# An antibody Fv against a bacterial peroxiredoxin, mutation by mutation

Let's begin with a methionine. It sits in a loop of our target, a bacterial thioredoxin-dependent peroxiredoxin, next to a phenylalanine, and both chains of our antibody Fv reach it.

Here is the target: MDKVQPITCVATSDLTVNIPDTQGRNIVLYFYPKDATPGCTTEGQDFRDNHQAFVDANSVIYGVSKDDLAKHEKFKAKQEFPFELIADTEGELCEAFGVWQLKKFMGKEYMGIVRSTFVIDANGNVLKSWDKVKVKGHVDEVLAFVKTL

And here is the starting design: VH: DVQLQESGPSLVKPSQTLSLTCSVTGDSITKGILSWIRKFPGNRLEYMGYVDDEDEAHYNPSLKSRISITRDTSKNQYYLDLNSVTTEDTATYYCANDDQGYWGQGTLVTVSA VL: DIVLTQSPATLSVTPGNSVSLSCRASQSGSDVVHWYQQKSHESPRLLIKYISTLESGIPSRFRGRGRGTRFRLSINSVETEDFGMYFCQQVGEHHATFGGGTKLEIK

The predicted pose of the binder on its target:
């Protein structure tokens, strides 16, 4: 995916989020499997702890999962995330970015979100993507990239 | 092929944290999940949980408040932490890879005052 | 939670005889069921995956079958190397459950 068609999403804080950003910022769009799991909590905390650096790099962070808004509000509040979480309950955004994929646990197949991150400029260009993200060190790598923009 | 080896203390006091390491070696390192399983006295097996190749952990609901499974891919090591142990946590602990075709040798951990 | 009940708990057999081991789930679940053997002082060994598929290197005297809530492991003409513990395992969403095990011992 090289360019994102404009889309409007429902997010926490009673916000509607536009992708690409209508205020000229880069979007750091990260997809994670499920609210309040250990890996998803650590990833969100890493983005939180570096949030000002992303703001200084003209970037806005959005986290995406299929959890509903009520679950997202709890997760955001408990972890004190300064960024918004998009509720992709119908999976439209996950499917558009190709992150809703077949996974396997001990021979049992299931569909799930593959942990991924995209940097999207104000024109809708996907400037960089990370597939099958390993949480440790990931946010630092994303930050380093957005600083080059 | 893959080799797995558990390491850590053989004796832990009640209320402490049991911490184990699983080291993975071999010609080809698997990219799948790694599971922790324990065998109690009396030959009962319990699946404890796993961590996947995206650093997401999933736990047996009976252990959810006490267990942490993590990994360090730069060292090919996986970790089990079990908090607030009691004598009922005395068991042989195993790590096993994706599909559970490869198991470590197991390490006996005794929880005793 | 699904409970797997294995019966009998202990089965004494003379080598050369055949046996059948039972694994029953408390409710319908996934059709992903595996069987493991564990001999004394060894790690568990995968015997059968997906109810009936023999793992590579497992003798053809082992046979798995079942569906729904009822699964069985058969051993035709038990050999002295077959004594030990046998466990069924059912794989669900992000969790797996072992049965209580059947000890196969020499009569």

HC and LC mark the antibody's heavy and light chains, each numbered sequentially; residues without a chain label belong to the target. Every structure and binding outcome we discuss is computed, not measured.

At the start, that methionine, Met106, and its neighbour Phe105 rest against HC Tyr47 and LC Val91. Elsewhere, glutamates in CDR-H2 meet Lys103 and Arg115. In each round, a script mutates the running best and we compare the two.

## Round 1: HC Asp98Asn

HC Asp98, in CDR-H3, only grazes Met106. Making it an asparagine is predicted to be roughly binding-neutral.

The uncharged amide settles against Met106, but HC Gln100 lets go of that methionine and HC Ala57 leaves Pro38. These changes may cancel out. We keep the starting design.

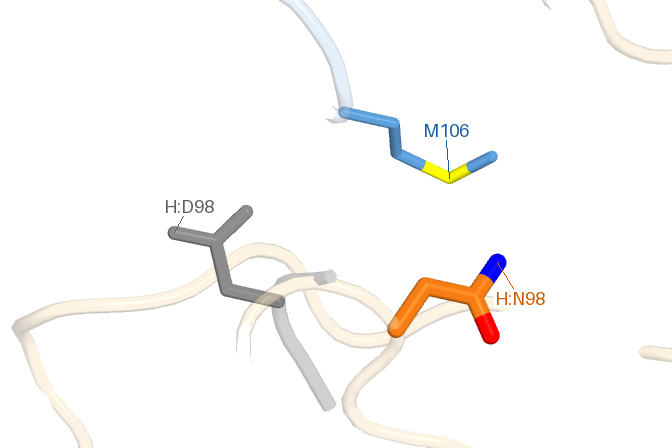
HC Asp98Asn beside Met106, the old binder laid onto the new pose, with the old side chain gray, the new one orange and the target blue. Throughout, dashed lines are the polar contacts of just the one model drawn; only those that persist from model to model count as bonds in the text.

## Round 2: HC Glu54Leu + LC His34Tyr

HC Glu54, in CDR-H2, forms a salt bridge with Lys103, leans on Val114 and hydrogen-bonds to the Arg115 backbone. LC His34, in CDR-L1, hydrogen-bonds to the Met106 backbone. Under HC Glu54Leu + LC His34Tyr, predicted binding is far worse.

The variant cannot be placed reliably on the target. Leucine cannot make glutamate's polar bonds, and tyrosine may be too long to replace histidine, but we cannot separate their effects.

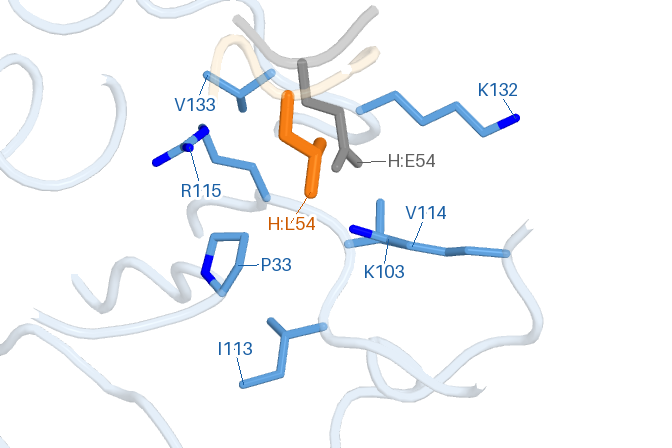
HC Glu54Leu near Lys103, Val114 and Arg115, with the variant laid onto the earlier design's pose.

## Round 3: LC Glu93Val

Over in CDR-L3, LC Glu93 just brushes Lys108. Changing it to valine appears to have little effect on modelled binding.

The valine lies against Lys108 and Tyr110, while HC Glu54 loses its hydrogen bond to the Arg115 backbone and HC Ala57 slips off Pro38. Perhaps the heavy chain pays for what the light chain gains. The starting design stays.

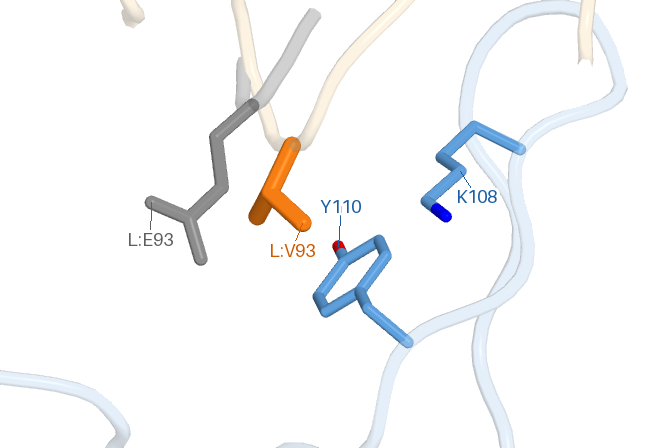
LC Glu93Val with Lys108 and Tyr110.

## Round 4: HC Glu54Ile

Now HC Glu54 changes alone, so a branched hydrocarbon replaces the partner of Lys103, Val114 and Arg115. The HC Glu54Ile variant is predicted to associate less readily than the running best.

We have no trustworthy pose to inspect. The likely cost is the carboxylate, since isoleucine's side chain offers neither a salt bridge nor a hydrogen bond.

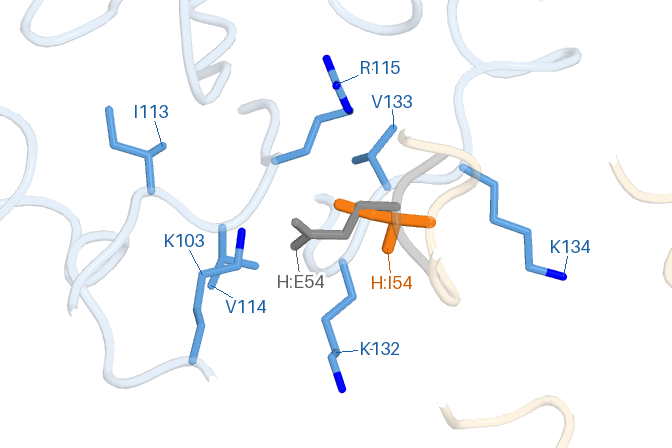
HC Glu54Ile with Lys103, Val114, Arg115 and their neighbours.

## Round 5: HC Ala57Pro

Further along CDR-H2, HC Ala57 rests on Pro38, in a target helix. HC Ala57Pro is a gain for predicted binding and gives us a new running best.

The proline still rests on Pro38, and HC Glu54 now reaches Pro33 as well. Because proline restricts its own backbone, it may hold this loop in a shape that suits the target.

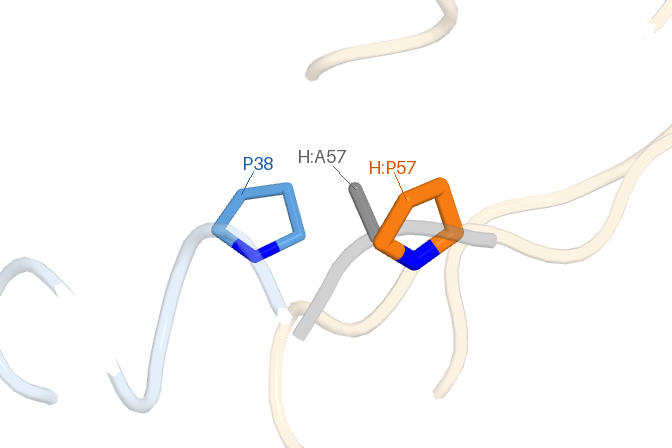
HC Ala57Pro beside Pro38.

## Round 6: HC Pro57Asp + LC Val91Tyr

HC Pro57 sits on Pro38, while LC Val91, in CDR-L3, currently touches Phe105, Met106 and Lys108. With aspartate at the first position and tyrosine at the second, computed binding is far worse, so we keep neither.

No dependable pose emerges. Aspartate would put a charge against a nonpolar ring, and tyrosine could crowd the valine's space. Either or both may be responsible.

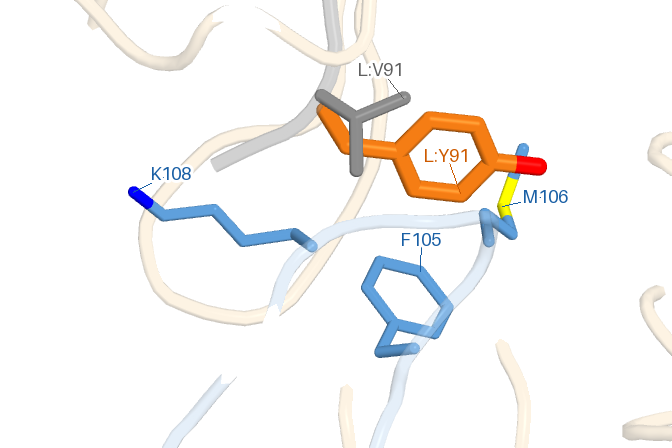
LC Val91Tyr with Phe105, Met106 and Lys108, the variant laid onto the earlier design's pose.

## Round 7: LC Val91Trp + LC His95Tyr

Both mutations here enlarge CDR-L3 side chains. LC Val91 nestles among Phe105, Met106 and Lys108, whereas LC His95 scarcely reaches Phe105. Together, tryptophan and tyrosine appear to impair predicted binding severely.

Again the pose is uncertain. Both variants with an aromatic replacing LC Val91 fare badly, which suggests limited room, although each carries another mutation.

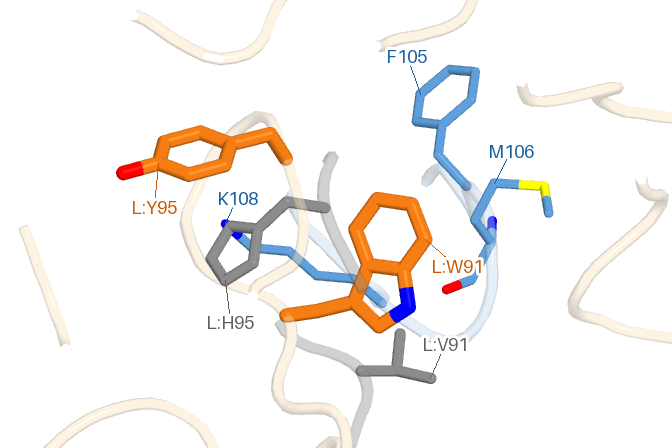
LC Val91Trp + LC His95Tyr with Phe105, Met106 and Lys108.

## Round 8: LC Glu93Val

We return to LC Glu93, which lies against Tyr110 now that HC Pro57 is present. The valine variant is predicted to associate more readily than the running best, and we carry it forward.

Valine contacts both Lys108 and Tyr110, although LC Ala96 loses touch with Met106. A small hydrophobic group plausibly suits the tyrosine ring and lysine's hydrocarbon stem. Notice that this mutation made little difference in round 3. The heavy-chain losses seen then do not recur, perhaps because the proline steadies CDR-H2.

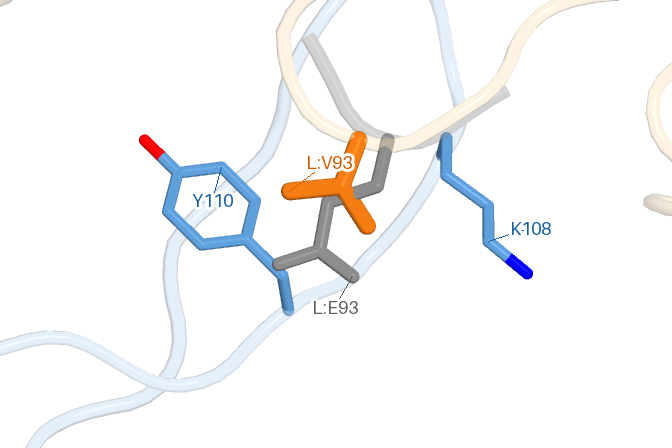
LC Glu93Val beside Lys108 and Tyr110.

## Round 9: HC Ile33Gln + HC Asp98Asn

In the running best, HC Ile33 of CDR-H1 has no consistent target contact, and HC Asp98 hydrogen-bonds to the Met106 backbone. HC Ile33Gln + HC Asp98Asn is a gain for computed binding, and both mutations stay.

The glutamine skims Lys104 and Phe105, and the asparagine trades the hydrogen bond for packing against Met106. HC Gln100 leaves that methionine, while HC Glu54 adds packing against Lys103. Neutral amides may suit this edge of the site, but the contacts offer no clear explanation, and neither mutation is tested alone on this background.

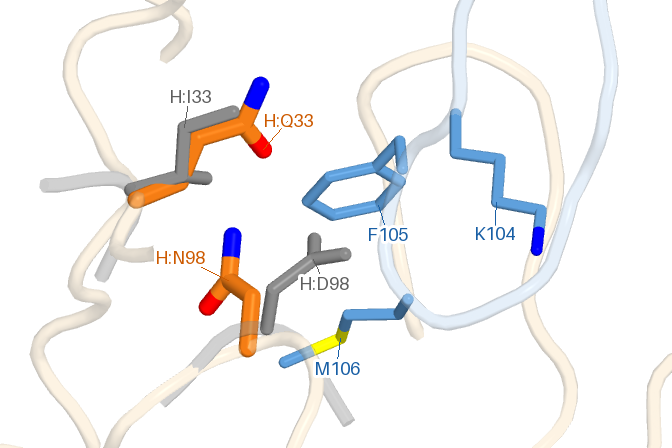
HC Ile33Gln + HC Asp98Asn with Lys104, Phe105 and Met106.

## Round 10: HC Glu56Asp

HC Glu56, in CDR-H2, hydrogen-bonds to Thr37 and the backbones of Gly39 and Cys40. It also presses on Gly39 and forms a salt bridge with Arg115. Under HC Glu56Asp, which shortens the side chain by one carbon, predicted binding is worse.

The hydrogen bonds and salt bridge survive; only the packing against Gly39 goes. So reach seems to matter as well as charge, and aspartate may make the same bonds with poorer geometry.

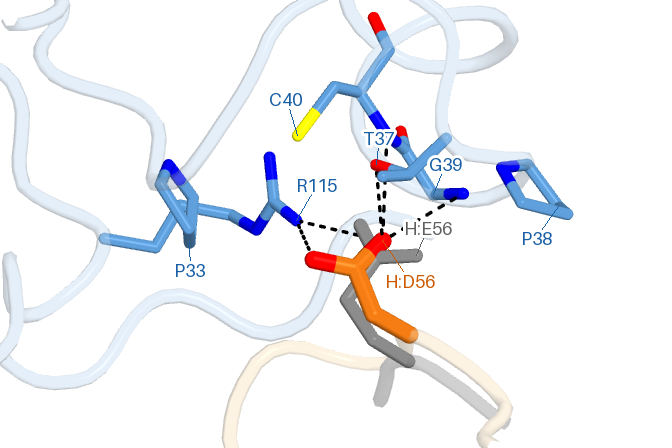
HC Glu56Asp with Thr37, Gly39, Cys40 and Arg115.

## Round 11: HC Glu54Ile + LC Ser30Asp

By now HC Glu54 lies against Pro33, Lys103 and Val114, with its salt bridge to Lys103 and hydrogen bonding to Arg115. LC Ser30, in CDR-L1, only grazes Lys108. HC Glu54Ile + LC Ser30Asp appears to impair modelled binding greatly.

Isoleucine makes only glancing contacts, and HC Asp53 loses a backbone hydrogen bond to Lys134. The new aspartate hardly reaches Lys108. Round 4 makes us suspect the isoleucine, though this pair alone cannot settle it.

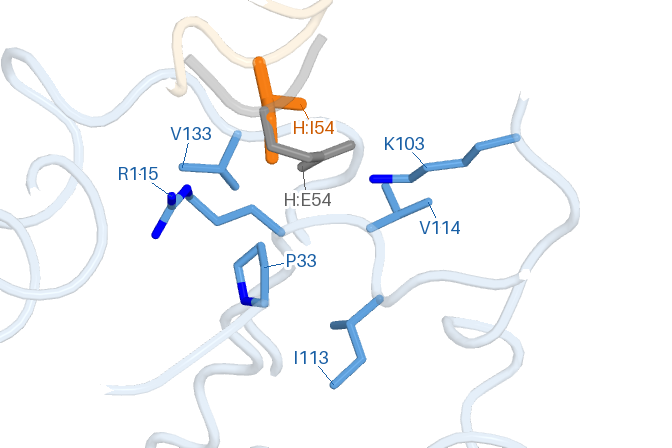
HC Glu54Ile with Pro33, Lys103, Arg115 and Val133.

## Round 12: HC Glu54Ile

Here isoleucine alone replaces that same glutamate among Pro33, Lys103, Val114 and Arg115. The variant is predicted to associate far less readily than the running best.

Isoleucine finds Arg115 and Lys132 to lean on, but the polar bonds are gone. HC Glu56 also loses its Gly39 packing and its bond to the Cys40 backbone. This mutation is therefore enough for a large predicted loss, probably because the glutamate helps position the surrounding loop.

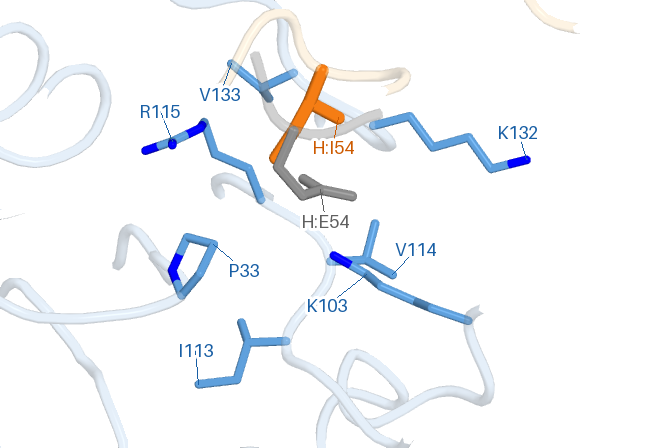
HC Glu54Ile with Lys103, Val114, Arg115 and Lys132.

## Round 13: HC Tyr50Leu

HC Tyr50, in CDR-H2, sets its aromatic side chain against Phe105. HC Tyr50Leu is a large loss for predicted binding.

Yet leucine touches both Phe105 and Met106. HC Gln33 gains a hydrogen bond to the Met106 backbone, HC His58 meets Phe105, and LC Ala96 regains Met106. Meanwhile, HC Glu54 stops packing against Pro33, Lys103 and Val114. The smaller side chain may let the interface shift at that glutamate's expense, so new contacts need not mean a better design.

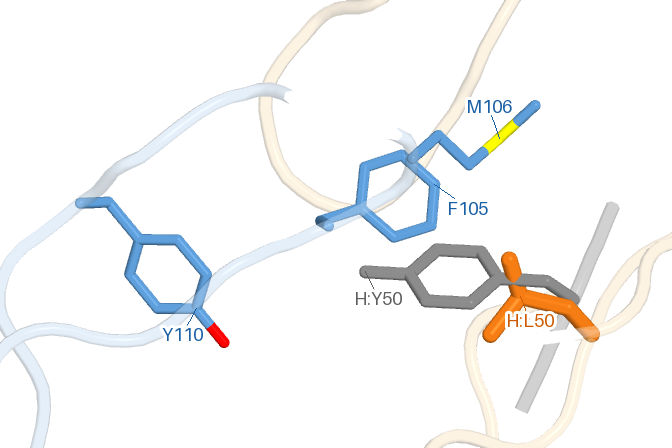
HC Tyr50Leu with Phe105, Met106 and Tyr110.

## Round 14: LC Ser30Asp

Now LC Ser30, at the fringe of Lys108, changes by itself. Under LC Ser30Asp, computed binding is essentially unaffected, and the running best stands.

Aspartate packs against Lys108 and forms a salt bridge with it. LC Tyr50 gains a hydrogen bond to the Gly107 backbone, while LC Val32 leaves Gly107. The salt bridge may only repay the cost of taking its charges out of water. This also points to the isoleucine as the cause in round 11.

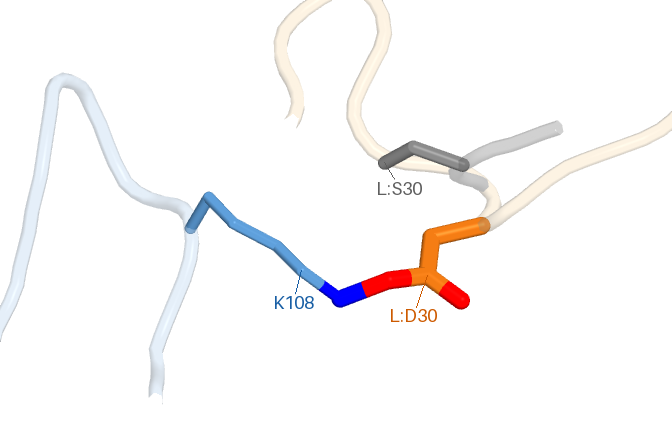
LC Ser30Asp beside Lys108.

## Round 15: LC Gly92Glu

LC Gly92, in CDR-L3, has only faint contact with Phe105 and Lys108. The glutamate variant is predicted to associate about as readily as the running best, so we keep the glycine.

The contacts remain faint, and no salt bridge forms with Lys108. The added side chain probably stays mostly in solvent.

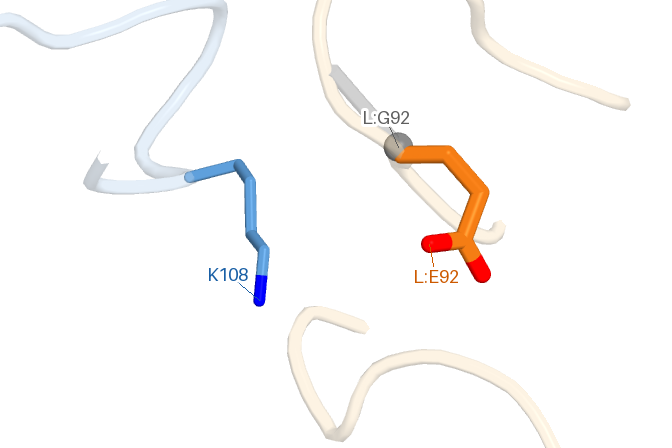
LC Gly92Glu with Phe105 and Lys108.

## HC Ile33Gln + HC Ala57Pro + HC Asp98Asn + LC Glu93Val

Our overall best is the round 9 design, which carries these four mutations. Its interface is modelled with confidence, and it is predicted to bind far better than the start.

Here is its sequence: VH: DVQLQESGPSLVKPSQTLSLTCSVTGDSITKGQLSWIRKFPGNRLEYMGYVDDEDEPHYNPSLKSRISITRDTSKNQYYLDLNSVTTEDTATYYCANNDQGYWGQGTLVTVSA VL: DIVLTQSPATLSVTPGNSVSLSCRASQSGSDVVHWYQQKSHESPRLLIKYISTLESGIPSRFRGRGRGTRFRLSINSVETEDFGMYFCQQVGVHHATFGGGTKLEIK

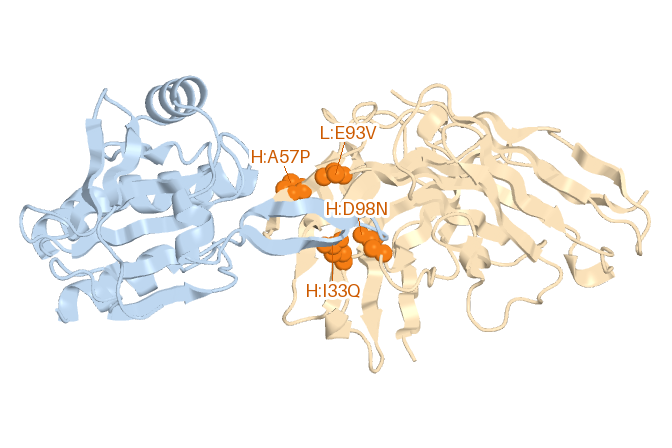
The whole final complex, with the target pale blue, the binder pale orange and the side chains that differ from the start as orange spheres.

So what does this target want? The predictions favor glutamates in CDR-H2: HC Glu54 for Lys103 and the Arg115 backbone, and HC Glu56 for Thr37, Gly39, Cys40 and the charge of Arg115. Beside them, they favor the rigid HC Pro57 against Pro38.

Around Phe105 and Met106, they favor the aromatic HC Tyr50 and probably the compact LC Val91. HC Tyr47 and LC His34 also sit there, though neither is tested alone. The small, nonpolar LC Val93 helps against Lys108 and Tyr110 once the proline is present, and the amides HC Gln33 and HC Asn98 are supported as a pair.

The predictions argue against making HC Glu54 hydrophobic, shortening HC Glu56, trading HC Tyr50 for leucine and, less certainly, replacing LC Val91 with a large aromatic. Extra acidic residues near Lys108 are tolerated, but bring no predicted gain.